Side-chain replacements in a nanobody against a gamma-glutamylcyclotransferase family protein

A site built largely from loops poses an awkward chemical problem. Its exposed amides and backbone groups need hydrogen-bond partners once water is displaced, while the aromatic and aliphatic side chains between them need nonpolar cover. The site here was of that kind, on a gamma-glutamylcyclotransferase family protein from Rhizobiaceae. All structures and binding effects were computed with a model, and none was measured.

Target sequence: MVEIVHVFAFGTLKKGFVLHQRGLAGAHYCGRAQTRKAYPMVIAGQWFAPMMFDEPGTGSIVSGELYELSGEMLSKLDRLESVGQPGHFRKRIELETASGNLADAFAYFKARRLAVPIYTGYLSTYDDDRFVPTERRS

Starting nanobody: EVQLVESGGRLVRTGGSLRLSCAASGSLSNIGSIGWFRQAPGKEREVVALIQFGFGRTWHADFVKGRFTISRDNAKNTVYLQMNSLKPEDTAVYYCAAFDKDGYYNYWGQGTQVTVSS

Numbering is sequential along each chain and follows no antibody scheme. In the starting model, binder Ser33, Gln52 and Asp100 hydrogen-bonded to target Gln46. Binder Leu50 and Trp59 covered target Phe48, and the nanobody's framework residues Phe37 and Val47 rested on target Pro117. Below, the parent always means the best design up to that point.

1. G54S/F55I/K101R/Y105T changed two positions each in CDR2 and CDR3. Binder Gly54 had grazed target Arg137 and Ser138, Phe55 had rested on target Arg136, and Lys101 had hydrogen-bonded through its backbone to target Trp47. Binder Tyr105 had no lasting contact. The predicted effect was positive, and this mutant became the parent. The new Ser54 hydrogen-bonded to the backbone of target Arg136 and Arg137, while binder Arg101 kept the bond to target Trp47 and added one to the backbone of target Arg137. Both lay against target Arg137 and Ser138. Binder Ile55 made only light contact, and Thr105 stayed clear. A better hold on the target's C-terminal end probably helped, although the four replacements were not separated here.

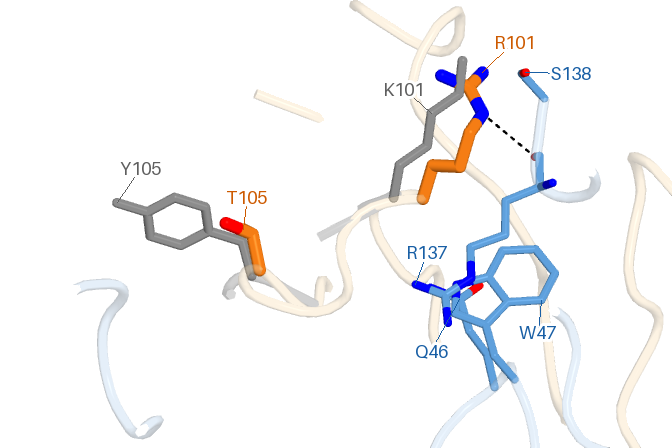
K101R and Y105T are shown with target Gln46, Trp47, Arg137 and Ser138, with old side chains in gray, new ones in orange and target residues in blue. Dashes in these pictures mark polar contacts in a single prediction; some don't hold up in repeat predictions, and the text doesn't count them.

2. F99Y/N106T altered CDR3, where Phe99 had packed against target Gln46, Val116 and Pro117, and Asn106 had brushed target Val116. The mutant was expected to be a stronger binder, and both replacements were carried forward. Binder Tyr99 still touched target Gln46 and Val116 and now hydrogen-bonded to the latter's backbone, while Thr106 had no persistent contact. The added hydroxyl plausibly satisfied a backbone group while the ring went on packing, but a contribution from N106T could not be excluded.

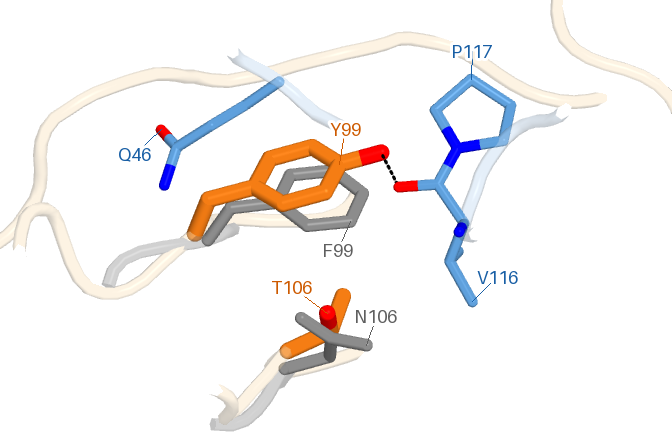
F99Y and N106T appear with target Gln46, Val116 and Pro117.

3. S54G restored the original glycine in CDR2. The serine had hydrogen-bonded to the backbone of target Arg136 and lain against target Arg137 and Ser138. This was predicted to be damaging, so the parent was kept. Glycine only skimmed those three residues, and binder Trp108 lost contact with target Val116. As a lone replacement, this showed that Ser54 mattered in the model, probably because its small polar side chain suited the exposed backbone.

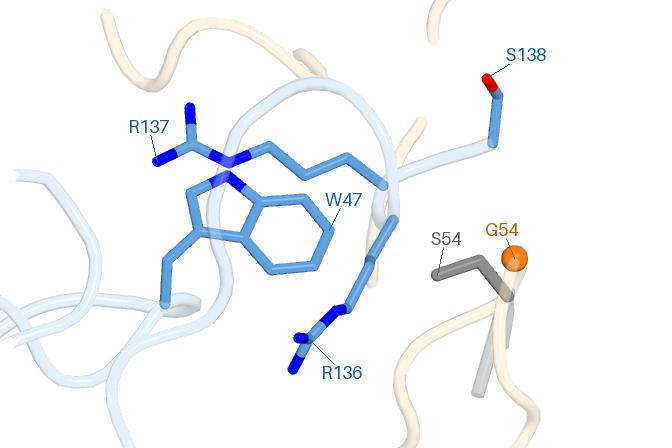
S54G is shown with target Trp47, Arg136, Arg137 and Ser138.

4. Q52W put an indole in place of a CDR2 glutamine that had hydrogen-bonded to the backbone of target Gln46 and touched target Trp47 and Phe48. The predicted effect was strongly negative, and Gln52 stayed. No reliable binding arrangement emerged, so there were no new contacts to interpret. Aromatic neighbours can make another ring look attractive, but tryptophan probably could not match the glutamine's fit and hydrogen-bond geometry.

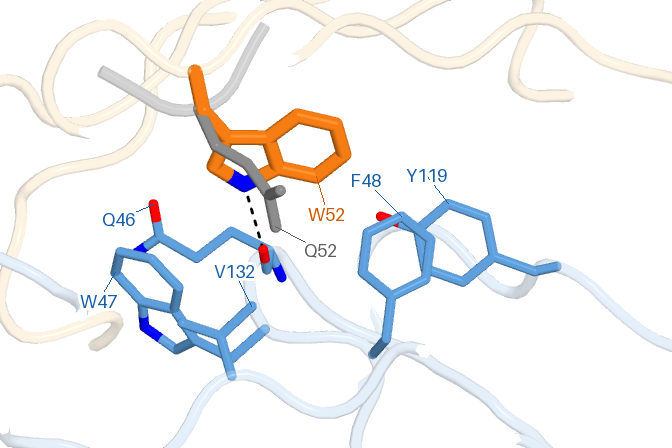
Q52W is drawn with target Gln46, Trp47, Phe48, Tyr119 and Val132.

5. Q52G/Y104Q removed that same glutamine side chain and replaced CDR3 Tyr104, which had leaned on target Gln85 and His88. A much weaker binder was expected, and the parent stood. Binder Gly52 made no sustained contact, while Gln104 hydrogen-bonded to target Arg113 and the backbone of target Pro86. Among other losses, binder Leu50 left target Gln46, and binder Ser54 lost its bond to target Arg136. The new bonds apparently could not offset these losses. Together with Q52W, this suggested that position 52 needed more than a side chain small enough to fit.

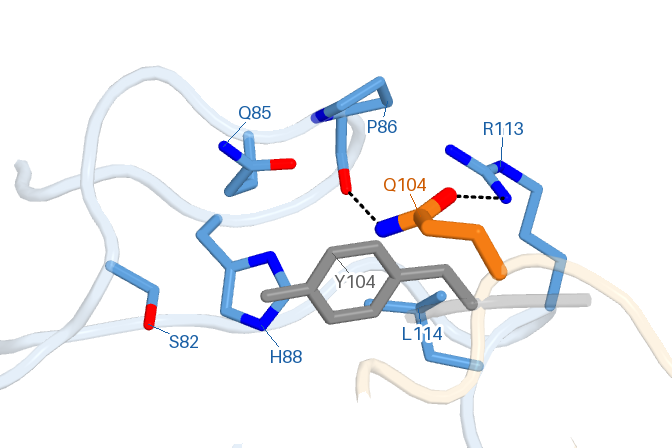
Y104Q is shown with target residues including Gln85, Pro86, His88 and Arg113.

6. G56N added a side chain at a CDR2 position that had no regular contact with the target. It was predicted to be advantageous and joined the parent. Binder Asn56 made no regular contact either. Binder Phe37 and Trp108 lost contact with target Val116, as did binder Tyr104 with target Gln85. The contacts did not explain the gain.

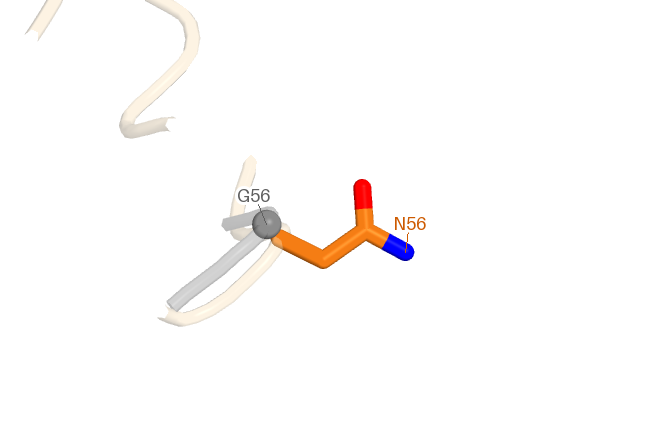
G56N is shown with no target residue near enough to draw.

7. L50H/W59L/Y99S/Y104R replaced four packing residues. In CDR2, Leu50 had touched target Gln46 and Phe48, and Trp59 had covered target Phe48 and Tyr119. In CDR3, Tyr99 had engaged target Gln46 and Val116, and Tyr104 had met target His88 and Leu114. The set was predicted to be severely damaging and was dropped. The mutant could not be placed on the target with confidence. Losing three aromatic side chains probably removed too much packing surface, though no one replacement could be blamed.

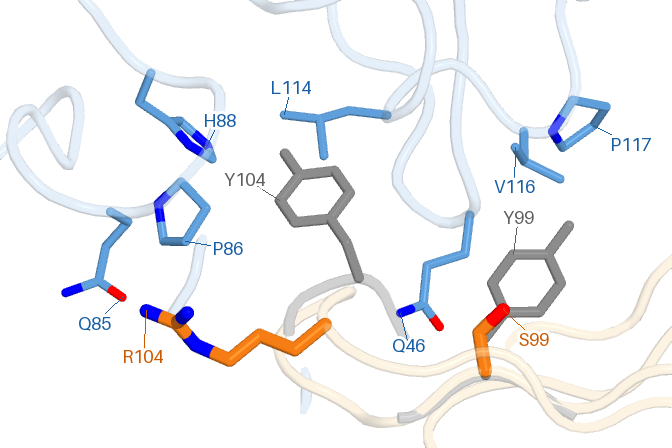
Y104R and Y99S are overlaid on the parent's pose, with target residues including Gln46, His88, Leu114 and Val116.

8. G32N/S33A/I55R/R101Y involved all three CDRs. Binder Gly32 had grazed target Gln46 and Trp47, Ser33 had hydrogen-bonded to target Gln46, and Ile55 had rested on target Arg136. Binder Arg101 had contacted target Trp47, Arg137 and Ser138. The mutant was expected to bind far more weakly and was not retained. Binder Asn32 packed against target Trp47, but Ala33 touched target Gln46 without a hydrogen bond, Arg55 had no lasting contact and Tyr101 made only glancing ones. Binder Arg57 also lost its packing and hydrogen bond with target Arg130. The loss of several polar contacts at once was the likely cause.

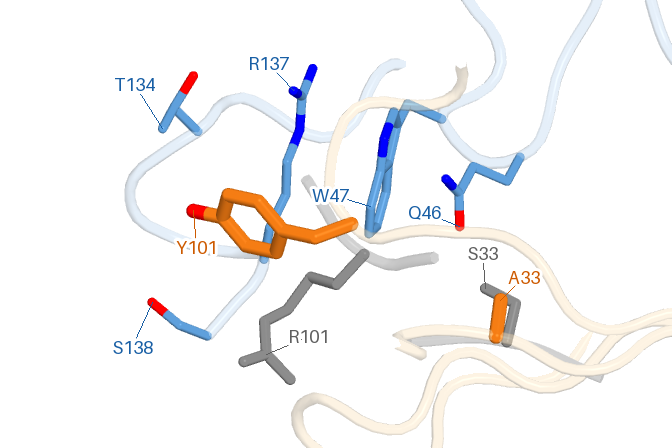
R101Y and S33A appear with target Gln46, Trp47, Thr134, Arg137 and Ser138.

9. Q52F/S54G replaced two CDR2 residues that had hydrogen-bonded to the target backbone, at Gln46 and Arg136 respectively. The predicted effect was large and negative, leaving the parent unchanged. The model gave no trustworthy complex. S54G had already been unfavorable alone, and a phenyl ring, which lacks glutamine's hydrogen-bonding groups, plausibly added to the cost.

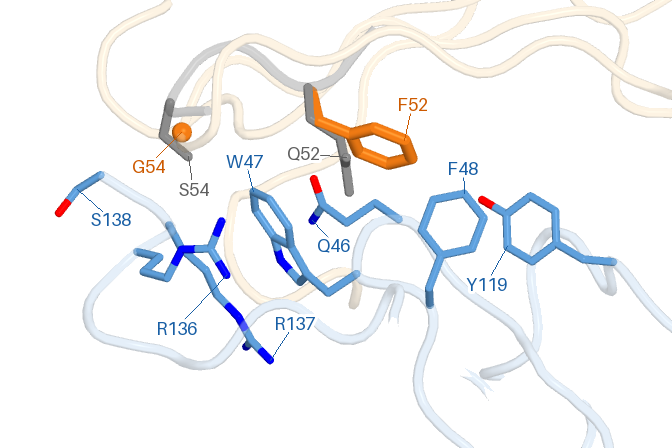
Q52F and S54G are overlaid on the parent's pose, with target residues including Gln46, Trp47, Phe48 and Arg136.

10. Q52W/S54A/I55W/R57Y brought three aromatic residues into CDR2. Binder Gln52, Ser54 and Arg57 had hydrogen-bonded to the backbone of target Gln46, Arg136 and Arg130 respectively, and binder Ile55 had touched target Arg136. This mutant was expected to be a much weaker binder and was set aside. Its position on the target remained uncertain. Q52W alone had behaved similarly, so little could be learned about the other three replacements.

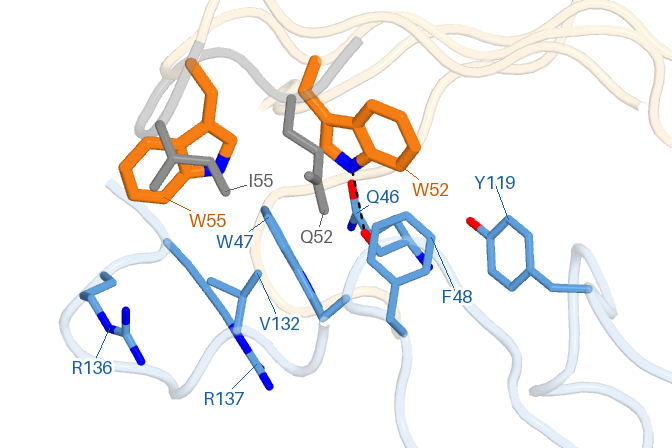
Q52W and I55W are drawn with target residues including Gln46, Trp47, Phe48 and Arg136.

11. S33M/R101Y exchanged the CDR1 serine that had bonded to target Gln46 and the CDR3 arginine that had spanned target Trp47, Arg137 and Ser138. The pair was predicted to be highly damaging, and neither was kept. No dependable pose was found. Methionine may have crowded target Gln46 while removing a hydrogen bond, but its effect could not be separated from the tyrosine's.

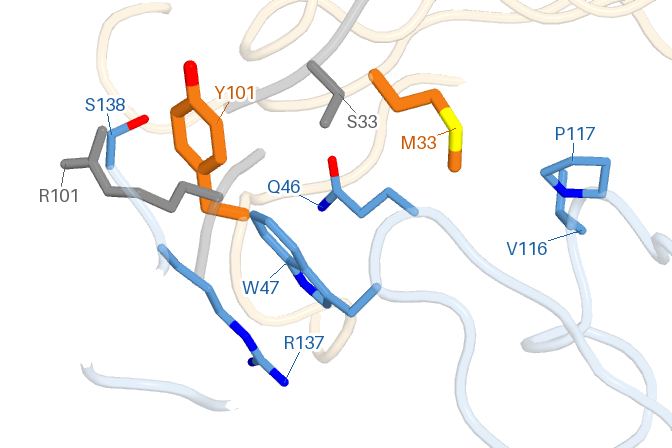
R101Y and S33M are shown with target residues including Gln46, Trp47, Arg137 and Ser138.

12. S33N/Y99H changed two binder residues that had packed against target Gln46. Ser33 had also hydrogen-bonded to it, and Tyr99 to the backbone of target Val116. A strongly negative effect was predicted, so the parent remained. The nanobody shifted, with Asn33 only packing against target Gln46 and His99 scarcely reaching either partner. Binder Phe37 and Val47 came off target Pro117, and binder Leu50 moved from target Gln46 to Val116 and Pro117. Both new side chains could form hydrogen bonds in principle, which suggested that reach and geometry mattered as well as polarity.

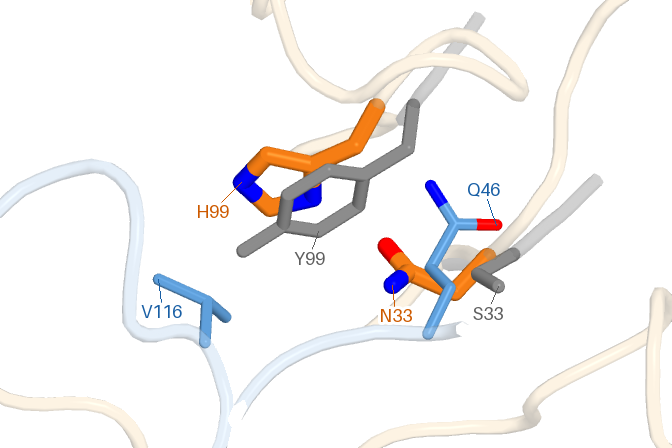
Y99H and S33N appear with target Gln46 and Val116, with the parent overlaid on the mutant's pose.

13. W59V/Y104M swapped two binder aromatics for aliphatic residues. Trp59 had covered target Phe48 and Tyr119, and Tyr104 had lain against target His88 and Leu114. Predicted binding was far weaker, and the mutant was discarded. Binder Val59 reached only target Phe48, while Met104 met target Gln85 and His88. Some contacts appeared elsewhere, but binder Leu50, Ile55 and Arg57 lost their packing against target Phe48, Arg136 and Arg130 respectively. One or both rings probably supplied a breadth of surface that the replacements lacked.

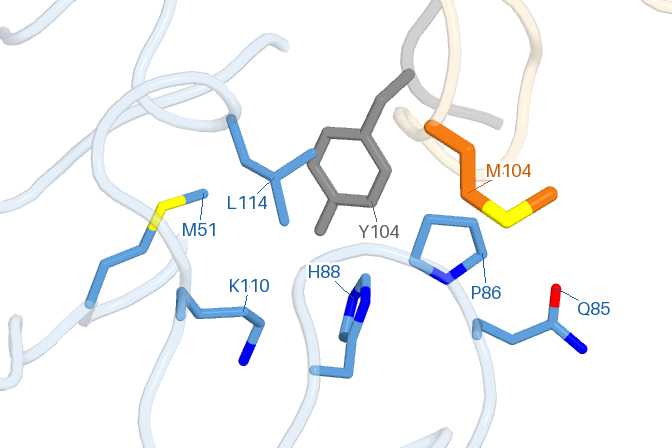
Y104M is drawn with target residues including Gln85, Pro86, His88 and Leu114.

14. G32Y/S33R/R101K/G103K changed CDR1 and CDR3 around target Gln46. Both glycines had lightly touched that residue, and binder Ser33 had hydrogen-bonded to it. Binder Arg101 had contacted target Trp47, Arg137 and Ser138. The combination was predicted to be very damaging and was not adopted. The model settled on no convincing complex. Lys101 had been accommodated in the starting design, so added bulk and charge around target Gln46 seemed the likelier cause.

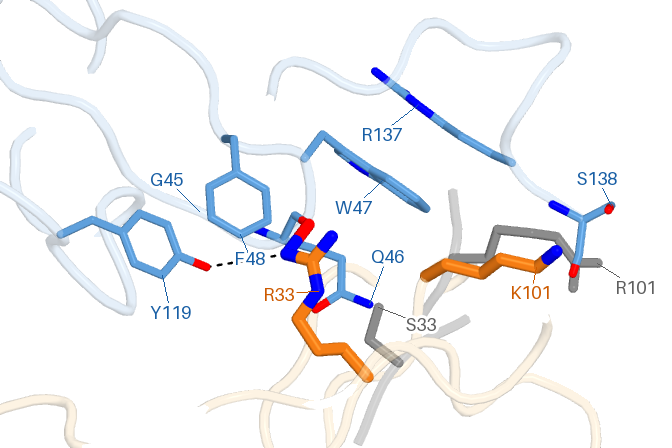
R101K and S33R are shown with target residues including Gln46, Trp47, Arg137 and Ser138.

15. I34M/I55R/Y99F/R101Y reached across all three CDRs. Binder Ile34 had no steady contact, Ile55 had touched target Arg136, Tyr99 had bonded to the backbone of target Val116, and Arg101 had met target Trp47, Arg137 and Ser138. The predicted effect was strongly negative, and the parent was retained. Binder Met34 stayed clear of the target. Binder Arg55 bonded to the backbone of target Arg136 but brought two positive charges close together, and Phe99 lost the bond to target Val116. Binder Tyr101 bonded through its backbone to target Gln46 and Trp47 but no longer packed against target Ser138, while binder Leu50 and Gln52 came off target Phe48. Repulsion and lost contacts may together have outweighed the new bonds.

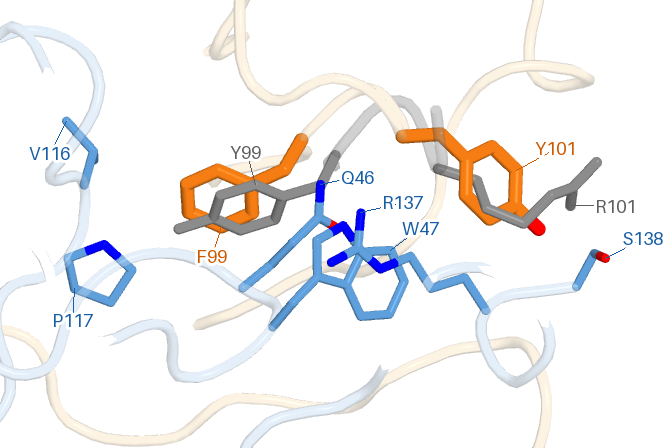
R101Y and Y99F appear with target residues including Gln46, Trp47, Val116 and Arg137.

The best design overall was mutant 6, carrying G54S/F55I/G56N/F99Y/K101R/Y105T/N106T. It was expected to be a much stronger binder than the starting nanobody, and its interface was modelled with confidence.

Final nanobody: EVQLVESGGRLVRTGGSLRLSCAASGSLSNIGSIGWFRQAPGKEREVVALIQFSINRTWHADFVKGRFTISRDNAKNTVYLQMNSLKPEDTAVYYCAAYDRDGYTTYWGQGTQVTVSS

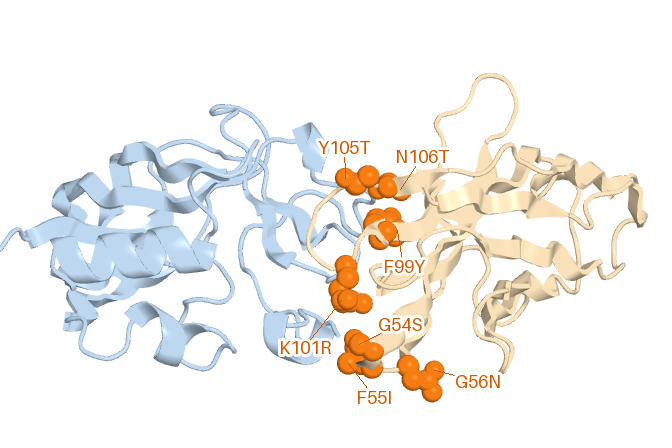
The whole final complex is shown with the target in pale blue, the binder in pale orange and side chains that differ from the start as orange spheres.

For this target, the predictions favored a close polar fit around Gln46, supplied by a small hydroxyl at binder position 33, glutamine at 52 and the backbone of Asp100. They also favored hydrogen bonds to the target backbone, from binder Ser54 to target Arg136, Tyr99 to target Val116 and Arg57 to target Arg130. Binder Arg101 lay along the target's C-terminal end, and nonpolar cover came from binder Phe37, Val47, Leu50 and the broad rings of Trp59 and Tyr104. Single replacements supported only Gln52, Ser54 and the unexplained Asn56, so the other preferences were less certain. The predictions argued against aromatics or glycine at binder position 52, bulk at 33, arginine at 55 beside target Arg136, tyrosine at 101, and giving up the large rings at 59, 99 and 104.